# Mutating a nanobody against a VRR-NUC domain-containing protein

Our target was a VRR-NUC domain-containing protein from metagenomes.

Target sequence, possibly a single domain: MKRVTEETMLKGQVKDYLNIMGVFNYPVLQGMGAYKGIPDRIMHFKGQVHYLEIKKPKGELSPHQITFQEQCKEDKINYHVIRTIEDLQIIIEEQYNE

Starting nanobody, numbered sequentially like the target: QVQLVESGGGLVQAGASLRLSCAASGSVFSSVNPIFGWYRQAPGKQRELVAAIIGRRGRTNYADSVKGRFTISRDRAKNMVYLQMNSLKPEDTAVYYCNFTGREGGRAEISWGQGTQVTVSS

Backbone model:
């Protein structure tokens, strides 16, 4: 039996949720020339690009991820840490009401 | 708080149909962009979204595994959301949960029902 981590399970849930909700999204594969600390997934929603960093409930951002997050904050770029599917549900609902 | 109560689950033979109901409390359809979803969770598996009815216009979307067999619908007057499940397969066996995501009093609201068991025997 293949064991699946909480984070890997959440990544699958996020992908499936976005696809069913009709939200264009794609993963970022590390080690393919990707900028260090870039989030796991990108979605396009209601005219904006959003970075989605997927973490298990007790997971911390790495130093590179913290630097990336701080740069997004400074530049006013949408950056979200997703620890539960409810975190994503809230983001989607908020954007629908904009 | 919005409360959701599922019903209509049961044990059926493969190929049968079931209709699940989700009774909602409160003014769920007065939300600007109400989102209802049916999720399911089989033992040892992650909970997965299988059908959604989105917004005031009620756009529907489905997981590929149930497309063409399941239909989500709603009755705004009765404050109900339904999942019609046709051509049931053993792999549809799971606890089915209704979910609401919307706004109440200007705040985001997420509500889950307690679930209803669907068991499909071969």
């Amino acid at each position: 039996m293949k064991r699946v981590t909480e984070e890997t399970m959440l990544k699958g849930q996020v992908k499936d949720y976005l696809n069913i909700m009709g939200v264009f999204n794609y993963p970022v594969l590390q080690g393919m020339g990707a900028y260090k600390g870039i989030p796991d997934r990108i979605m396009h929603f209601k005219g904006q690009v959003h970075y989605l960093e997927i973490k298990k409930p007790k997971g911390e951002l790495s130093p590179h991820q913290i630097t990336f997050q701080e740069q997004c904050k400074e530049d006013k770029i949408n950056y979200h840490v997703i620890r539960t599917i409810e975190d994503l549900q809230i983001i989607i609902e908020e954007q629908y009401n904009e | 708080q919005v409360q959701l109560v599922e019903s209509g689950g049961g044990l059926v033979q493969a190929g049968a149909s079931l209709r699940l109901s989700c009774a909602a409390s409160g003014s769920v359809f007065s939300s600007v962009n109400p989102i209802f979803g049916w999720y399911r969770q089989a033992p040892g598996k992650q909970r997965e979204l299988v059908a959604a009815i989105i917004g005031r216009r009620g756009r529907t979307n489905y997981a590929d595994s149930v497309k063409g067999r399941f239909t989500i619908s709603r009755d705004r007057a009765k404050n109900m959301v339904y999942l019609q499940m046709n051509s049931l397969k053993p792999e549809d066996t799971a606890v089915y949960y209704c979910n609401f995501t919307g706004r109440e009093g200007g705040r985001a609201e997420i509500s889950w029902g307690q679930g209803t068991q669907v068991t499909v025997s071969s």

Every structure and outcome here was computed, and nothing was measured in a lab.

## Thr101 to Pro

We began in the binder's CDR3, and what Thr101 to Pro did, basically, was reduce predicted binding relative to the starting design, our first reference. The threonine had rested against Gln89 and Glu93 on a target helix, whereas the mutant could not be placed reliably. Proline removes a backbone NH and restricts the chain, which may have disturbed the loop.

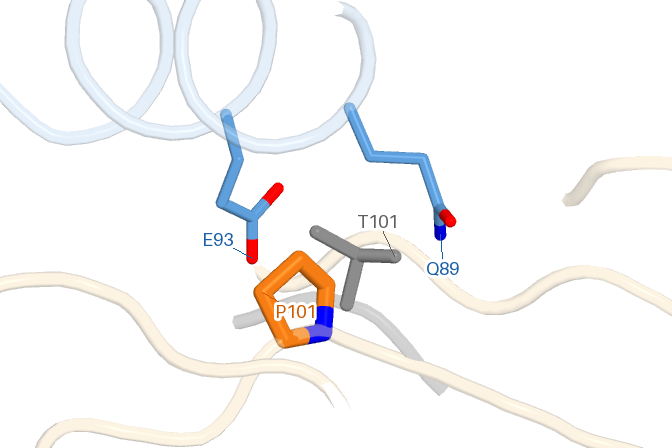
Thr101 to Pro, with the old side chain in gray, the new one in orange and the target's Gln89 and Glu93 in blue. Dashes in these pictures mark polar contacts in a single prediction; a bond that most other predictions lack is treated as absent in the text.

## Arg103 to Thr

Next came Arg103 to Thr, also in CDR3: predicted binding down against the reference. The arginine had lain against the target's Glu93 and formed a salt bridge with it. Threonine is short and neutral, so it presumably could not replace that pairing, and its docking was uncertain.

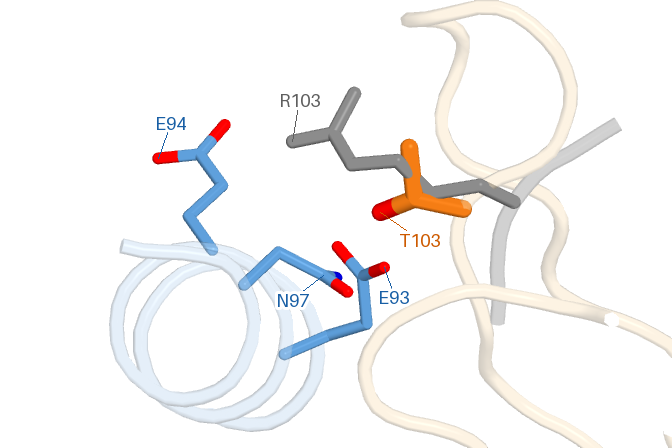
Arg103 to Thr, laid onto the reference pose, near the target's Glu93, Glu94 and Asn97.

## Arg59 to Ile

In CDR2, Arg59 to Ile underperformed the reference by a wide margin in predicted binding. The arginine had hydrogen-bonded to Tyr96, in a target loop. With no trustworthy model of the mutant complex, we could only suspect that a hydrophobic side chain suited this spot badly.

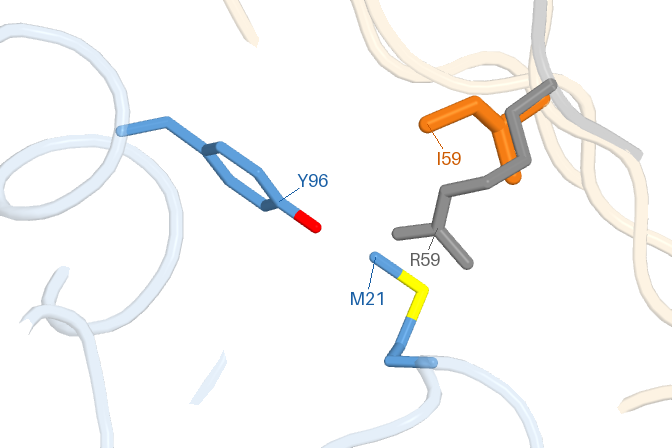
Arg59 to Ile, laid onto the reference pose, near the target's Met21 and Tyr96.

## Gly102 to Thr

Gly102 to Thr probably impaired binding severely, going by the prediction. This CDR3 glycine had only grazed the target's Glu93, and the mutant found no convincing position. Glycine fits tight spaces and allows unusual backbone angles, and the loop may have needed either property.

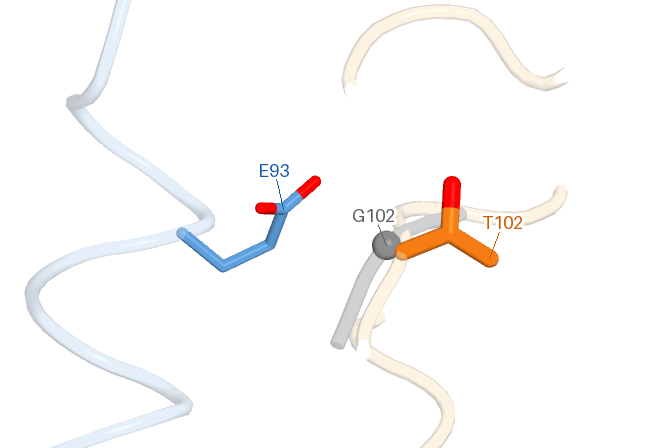
Gly102 to Thr beside the target's Glu93.

## Arg103 to Tyr

With Arg103 to Tyr in the binder, predicted binding went sharply down. Tyrosine offered bulk and a hydroxyl, but no positive charge for the salt bridge to the target's Glu93. The complex was again uncertain, suggesting that size could not substitute for charge.

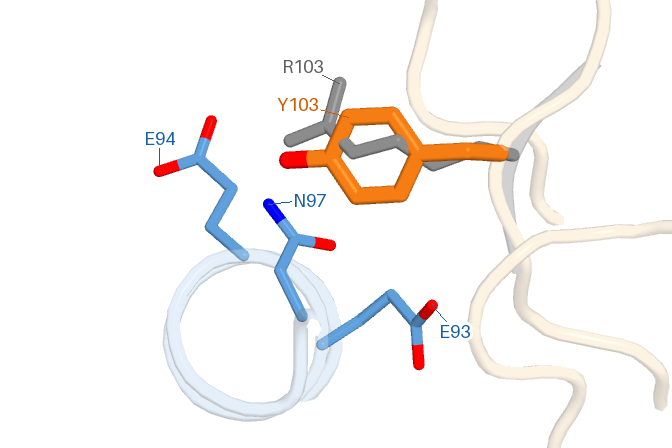
Arg103 to Tyr near the target's Glu93, Glu94 and Asn97.

## Arg59 to Asp

The Arg59 to Asp variant's affinity was estimated to be close to that of the reference. Aspartate only brushed the target's Tyr96, giving up the hydrogen bond, and the binder's Asn61 stopped packing against the target's Ile20. So neither that bond nor the positive charge seemed essential. We kept the arginine.

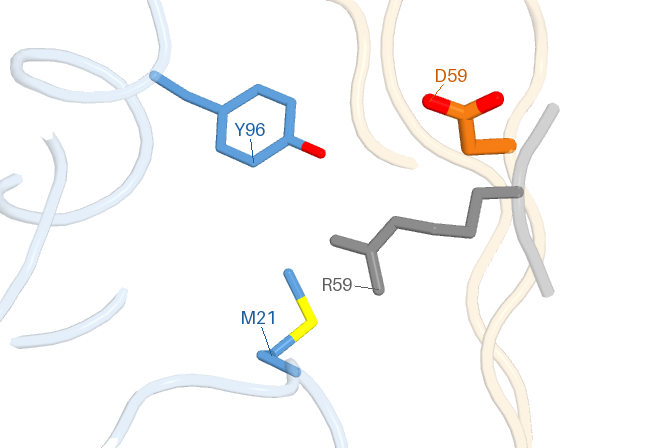
Arg59 to Asp near the target's Met21 and Tyr96.

## Arg59 to Tyr

What Arg59 to Tyr did was greatly reduce predicted binding. In place of the hydrogen bond to the target's Tyr96, we had no dependable arrangement to inspect. Arginine and aspartate had been tolerated, isoleucine and tyrosine had not, so perhaps this position preferred a strongly water-loving side chain.

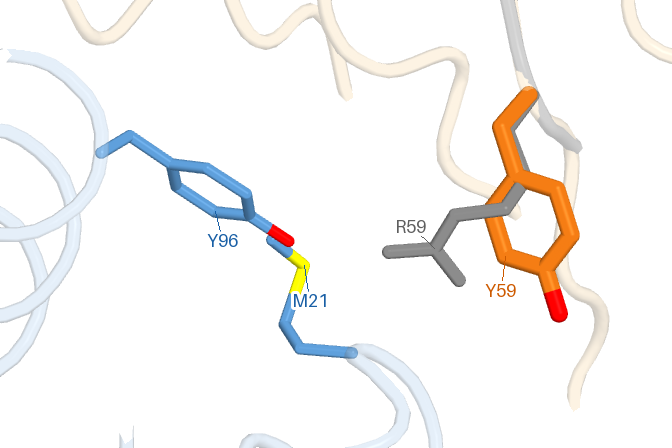
Arg59 to Tyr, laid onto the reference pose, near the target's Met21 and Tyr96.

## Ile110 to Met

Back in CDR3, Ile110 to Met: predicted binding far below the reference. The isoleucine had sat against Glu86 and Ile90 on the target helix, and the mutant's placement was unclear. Methionine is also hydrophobic, but it is longer and more flexible, so shape may have mattered here.

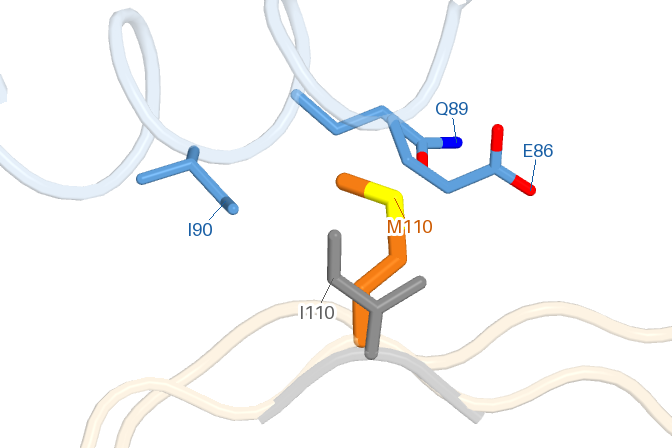
Ile110 to Met, laid onto the reference pose, near the target's Glu86, Gln89 and Ile90.

## Ile35 to Leu

In CDR1, Ile35 to Leu fell well short of the reference in predicted binding. The isoleucine had nestled against the target's Met21 and Tyr96, while the leucine design gave no credible complex. These side chains are isomers, so moving the branch away from the backbone may have been enough to spoil the fit.

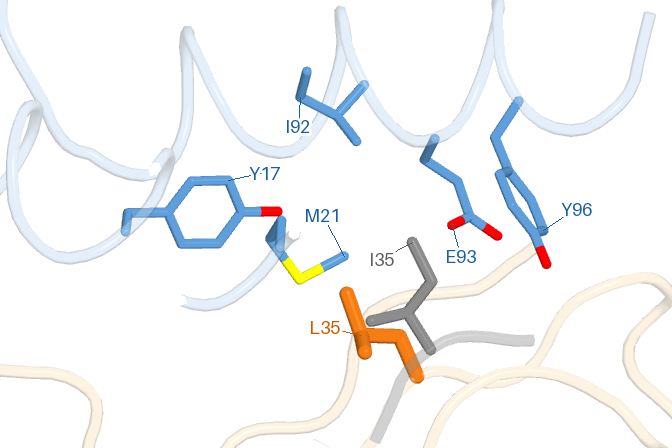
Ile35 to Leu among the target's Tyr17, Met21, Ile92, Glu93 and Tyr96.

## Ile110 to Tyr

According to the model, Ile110 to Tyr probably weakened binding a great deal. Isoleucine's packing against the target's Glu86 and Ile90 gave way to an unresolved docking. A plausible reading was that the aromatic ring needed more room than this site offered.

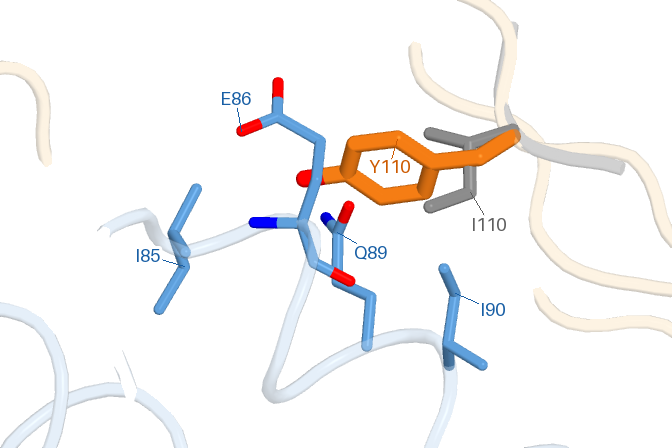
Ile110 to Tyr, laid onto the reference pose, near the target's Ile85, Glu86, Gln89 and Ile90.

## Ile54 to Trp

With Ile54 to Trp in CDR2, predicted binding went up. Like the isoleucine, tryptophan packed against the target's Met21 and Tyr96, and it added a hydrogen bond to Tyr96, although the binder's Ala63 lost touch with the target's Ile20. A broad ring with an NH donor plausibly suited this partly aromatic patch. This design became the reference.

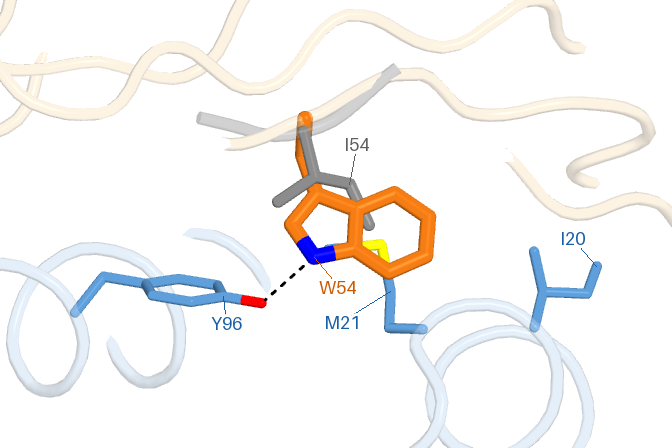
Ile54 to Trp near the target's Ile20, Met21 and Tyr96.

## Ile110 to Lys

On that background, the Ile110 to Lys variant's affinity was estimated to be much lower than the reference's. Isoleucine had touched the target's Glu86, Gln89 and Ile90. The mutant docked differently, with lysine against the target's Met9 and Gln13 and salt-bridged to Asp16. The long, charged side chain apparently fitted the original site poorly, and the new salt bridge did not compensate.

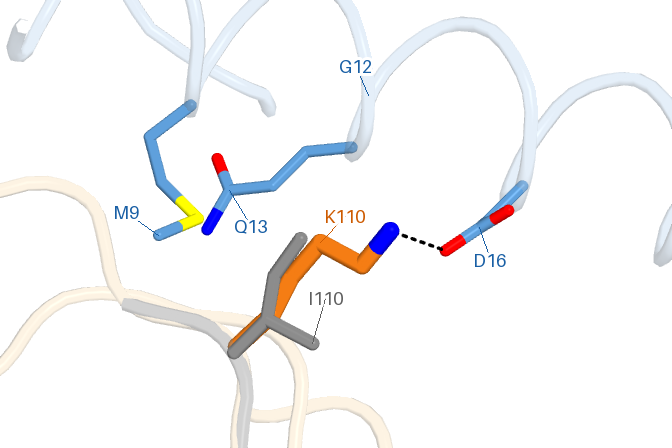
Ile110 to Lys, with the old binder laid onto the new pose, near the target's Met9, Gly12, Gln13 and Asp16.

## Arg103 to Asn

What Arg103 to Asn did, in the prediction, was cut binding drastically. In the current reference, the arginine touched the target's Asn97 as well as pairing with Glu93. Asparagine yielded no reliable complex. Like threonine and tyrosine, it was polar but neutral, which strengthened the case for a positive charge here.

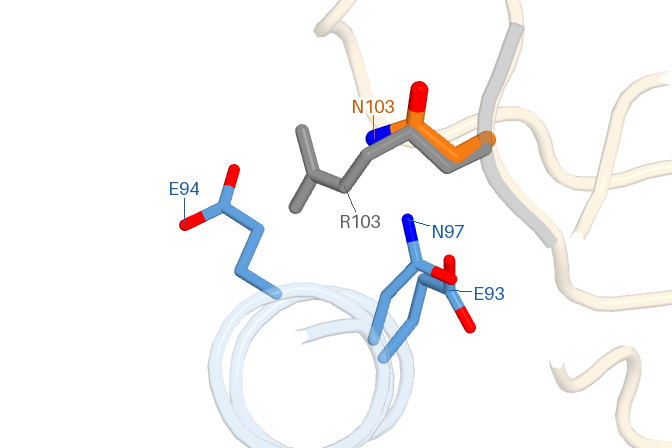
Arg103 to Asn near the target's Glu93, Glu94 and Asn97.

## Ile110 to Val

Then Ile110 to Val: predicted binding up against the reference. Valine kept the contacts with the target's Glu86, Gln89 and Ile90. Meanwhile, the binder's Ile35 and Ala108 gained packing against the target's Glu93, and Arg103 against Glu94. Unlike methionine, tyrosine or lysine, valine retains isoleucine's branch near the backbone, and being smaller it may have let CDR3 settle closer. We carried it forward with Trp54 as the new reference.

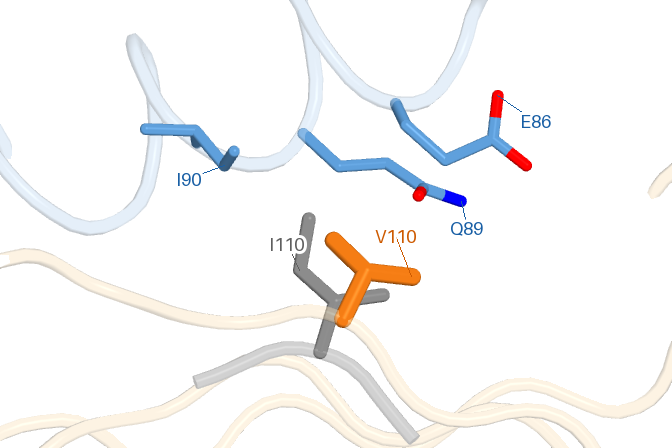
Ile110 to Val against the target's Glu86, Gln89 and Ile90.

## Asn33 to Arg

In CDR1, Asn33 to Arg roughly matched the reference in predicted binding. Asparagine had packed against the target's Glu93 and Tyr96 and hydrogen-bonded to Tyr96's backbone. Arginine preserved all that, adding a salt bridge to Glu93 and a bond to its backbone.

Elsewhere, the binder's Leu49 and Ala52 picked up the target's Met21, and Trp54 reached the target's Phe45. But the binder's Ile35 left Met21, and both Arg103's packing and Ala108's backbone hydrogen bond to the target's Glu94 disappeared. Gains and losses may have cancelled, and we kept Asn33.

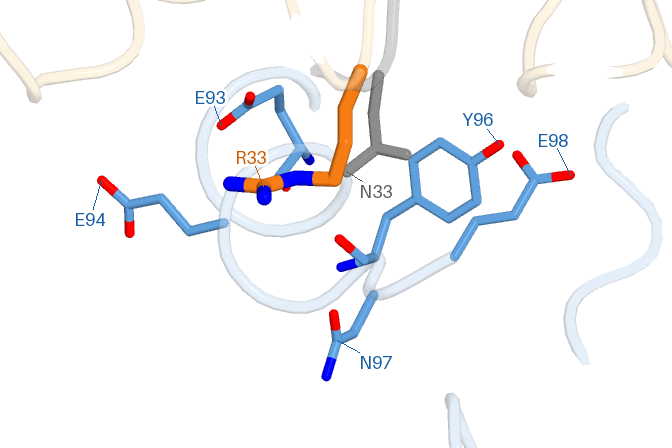
Asn33 to Arg near the target's Glu93, Glu94, Tyr96, Asn97 and Glu98.

## Gly102 to Glu

Gly102 to Glu probably damaged binding badly, the model suggested. Where glycine had skimmed the target's Glu93, the mutant had no well-defined docking. Repulsion between glutamates could have contributed, but neutral threonine had also fared very poorly, so crowding or lost backbone freedom was the simpler explanation.

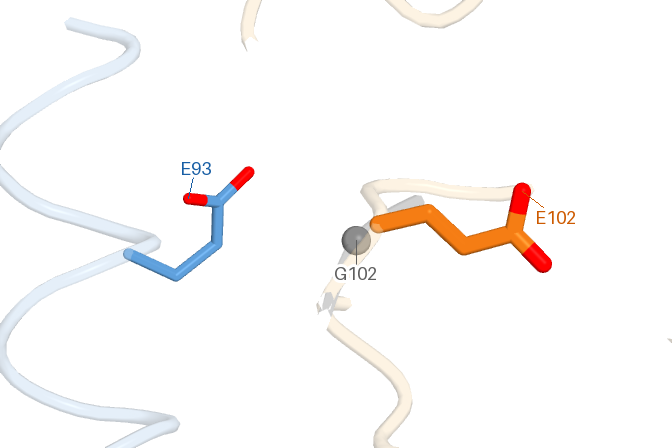
Gly102 to Glu beside the target's Glu93.

## Ala52 to Val

With Ala52 to Val in CDR2, predicted binding rose. Alanine had scarcely reached the target's Ile20 and Met21, whereas valine packed against Met21, presumably filling spare hydrophobic space. The binder's Trp54, Asn61 and Ala63 gained packing with the target's Phe45, Met21 and Ile20, respectively, while Ile35 gave up Met21. Val52 joined Trp54 and Val110 in the reference.

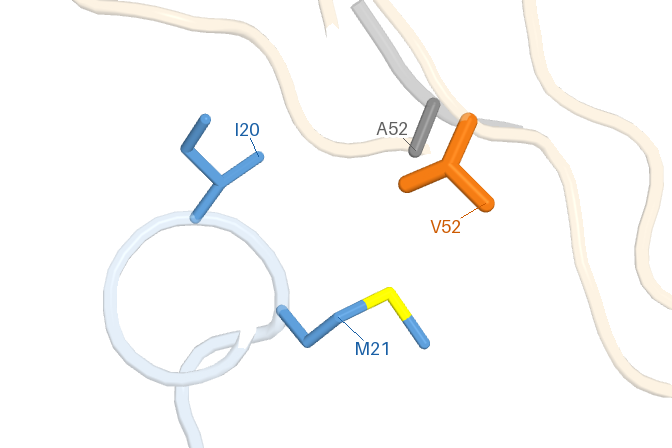
Ala52 to Val beside the target's Ile20 and Met21.

## Phe29 to Leu

The Phe29 to Leu variant's affinity was estimated to be about that of the reference. Neither side chain at this CDR1 position touched the target consistently, which probably explained the tolerance. Nearby, the binder's Asn33 traded its packing against the target's Glu93 and its bond to Tyr96's backbone for packing and a hydrogen bond with Asn97. We kept Phe29.

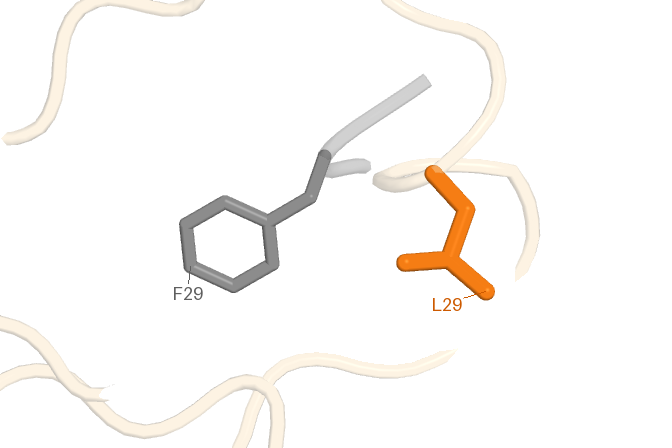
Phe29 to Leu, with no target residue close enough to be drawn.

## What this target wanted

The best design combined Ala52 to Val, Ile54 to Trp and Ile110 to Val. It was predicted to bind far better than the start, with a confidently modelled interface.

Final nanobody: QVQLVESGGGLVQAGASLRLSCAASGSVFSSVNPIFGWYRQAPGKQRELVAVIWGRRGRTNYADSVKGRFTISRDRAKNMVYLQMNSLKPEDTAVYYCNFTGREGGRAEVSWGQGTQVTVSS

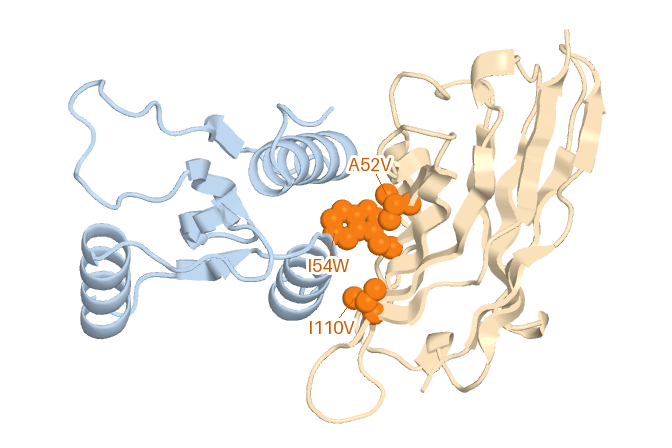
The whole final complex, with the target in pale blue, the binder in pale orange and the mutated side chains as orange spheres.

Around the target's Met21, the predictions favored fuller hydrophobic packing: the binder's Val52 against Met21, and Trp54 spanning Met21, Phe45 and Tyr96. Trp54's earlier hydrogen bond was absent from the final model, so packing seemed its more durable contribution.

Along the target helix from Glu86 to Glu94, they favored compact, branched side chains, with the binder's Val110, Thr101 and Ile35, alongside glycine at 102 and a positive Arg103 facing the target's Glu93.

Other binder contacts were never tested by mutation. Tyr39 and Asn99 hydrogen-bonded to the target's Gln89, Trp112 to its Glu86, and Arg47's backbone to its Gln13, while Leu49 covered its Tyr17 and Ile20.

On the binder, the predictions argued against long or bulky side chains at 110, neutral ones at 103, threonine or glutamate at 102, proline at 101, leucine at 35, and isoleucine or tyrosine at 59. Overall, they favored filling the hydrophobic patch and keeping a close fit along the helix, with Arg103's salt bridge intact.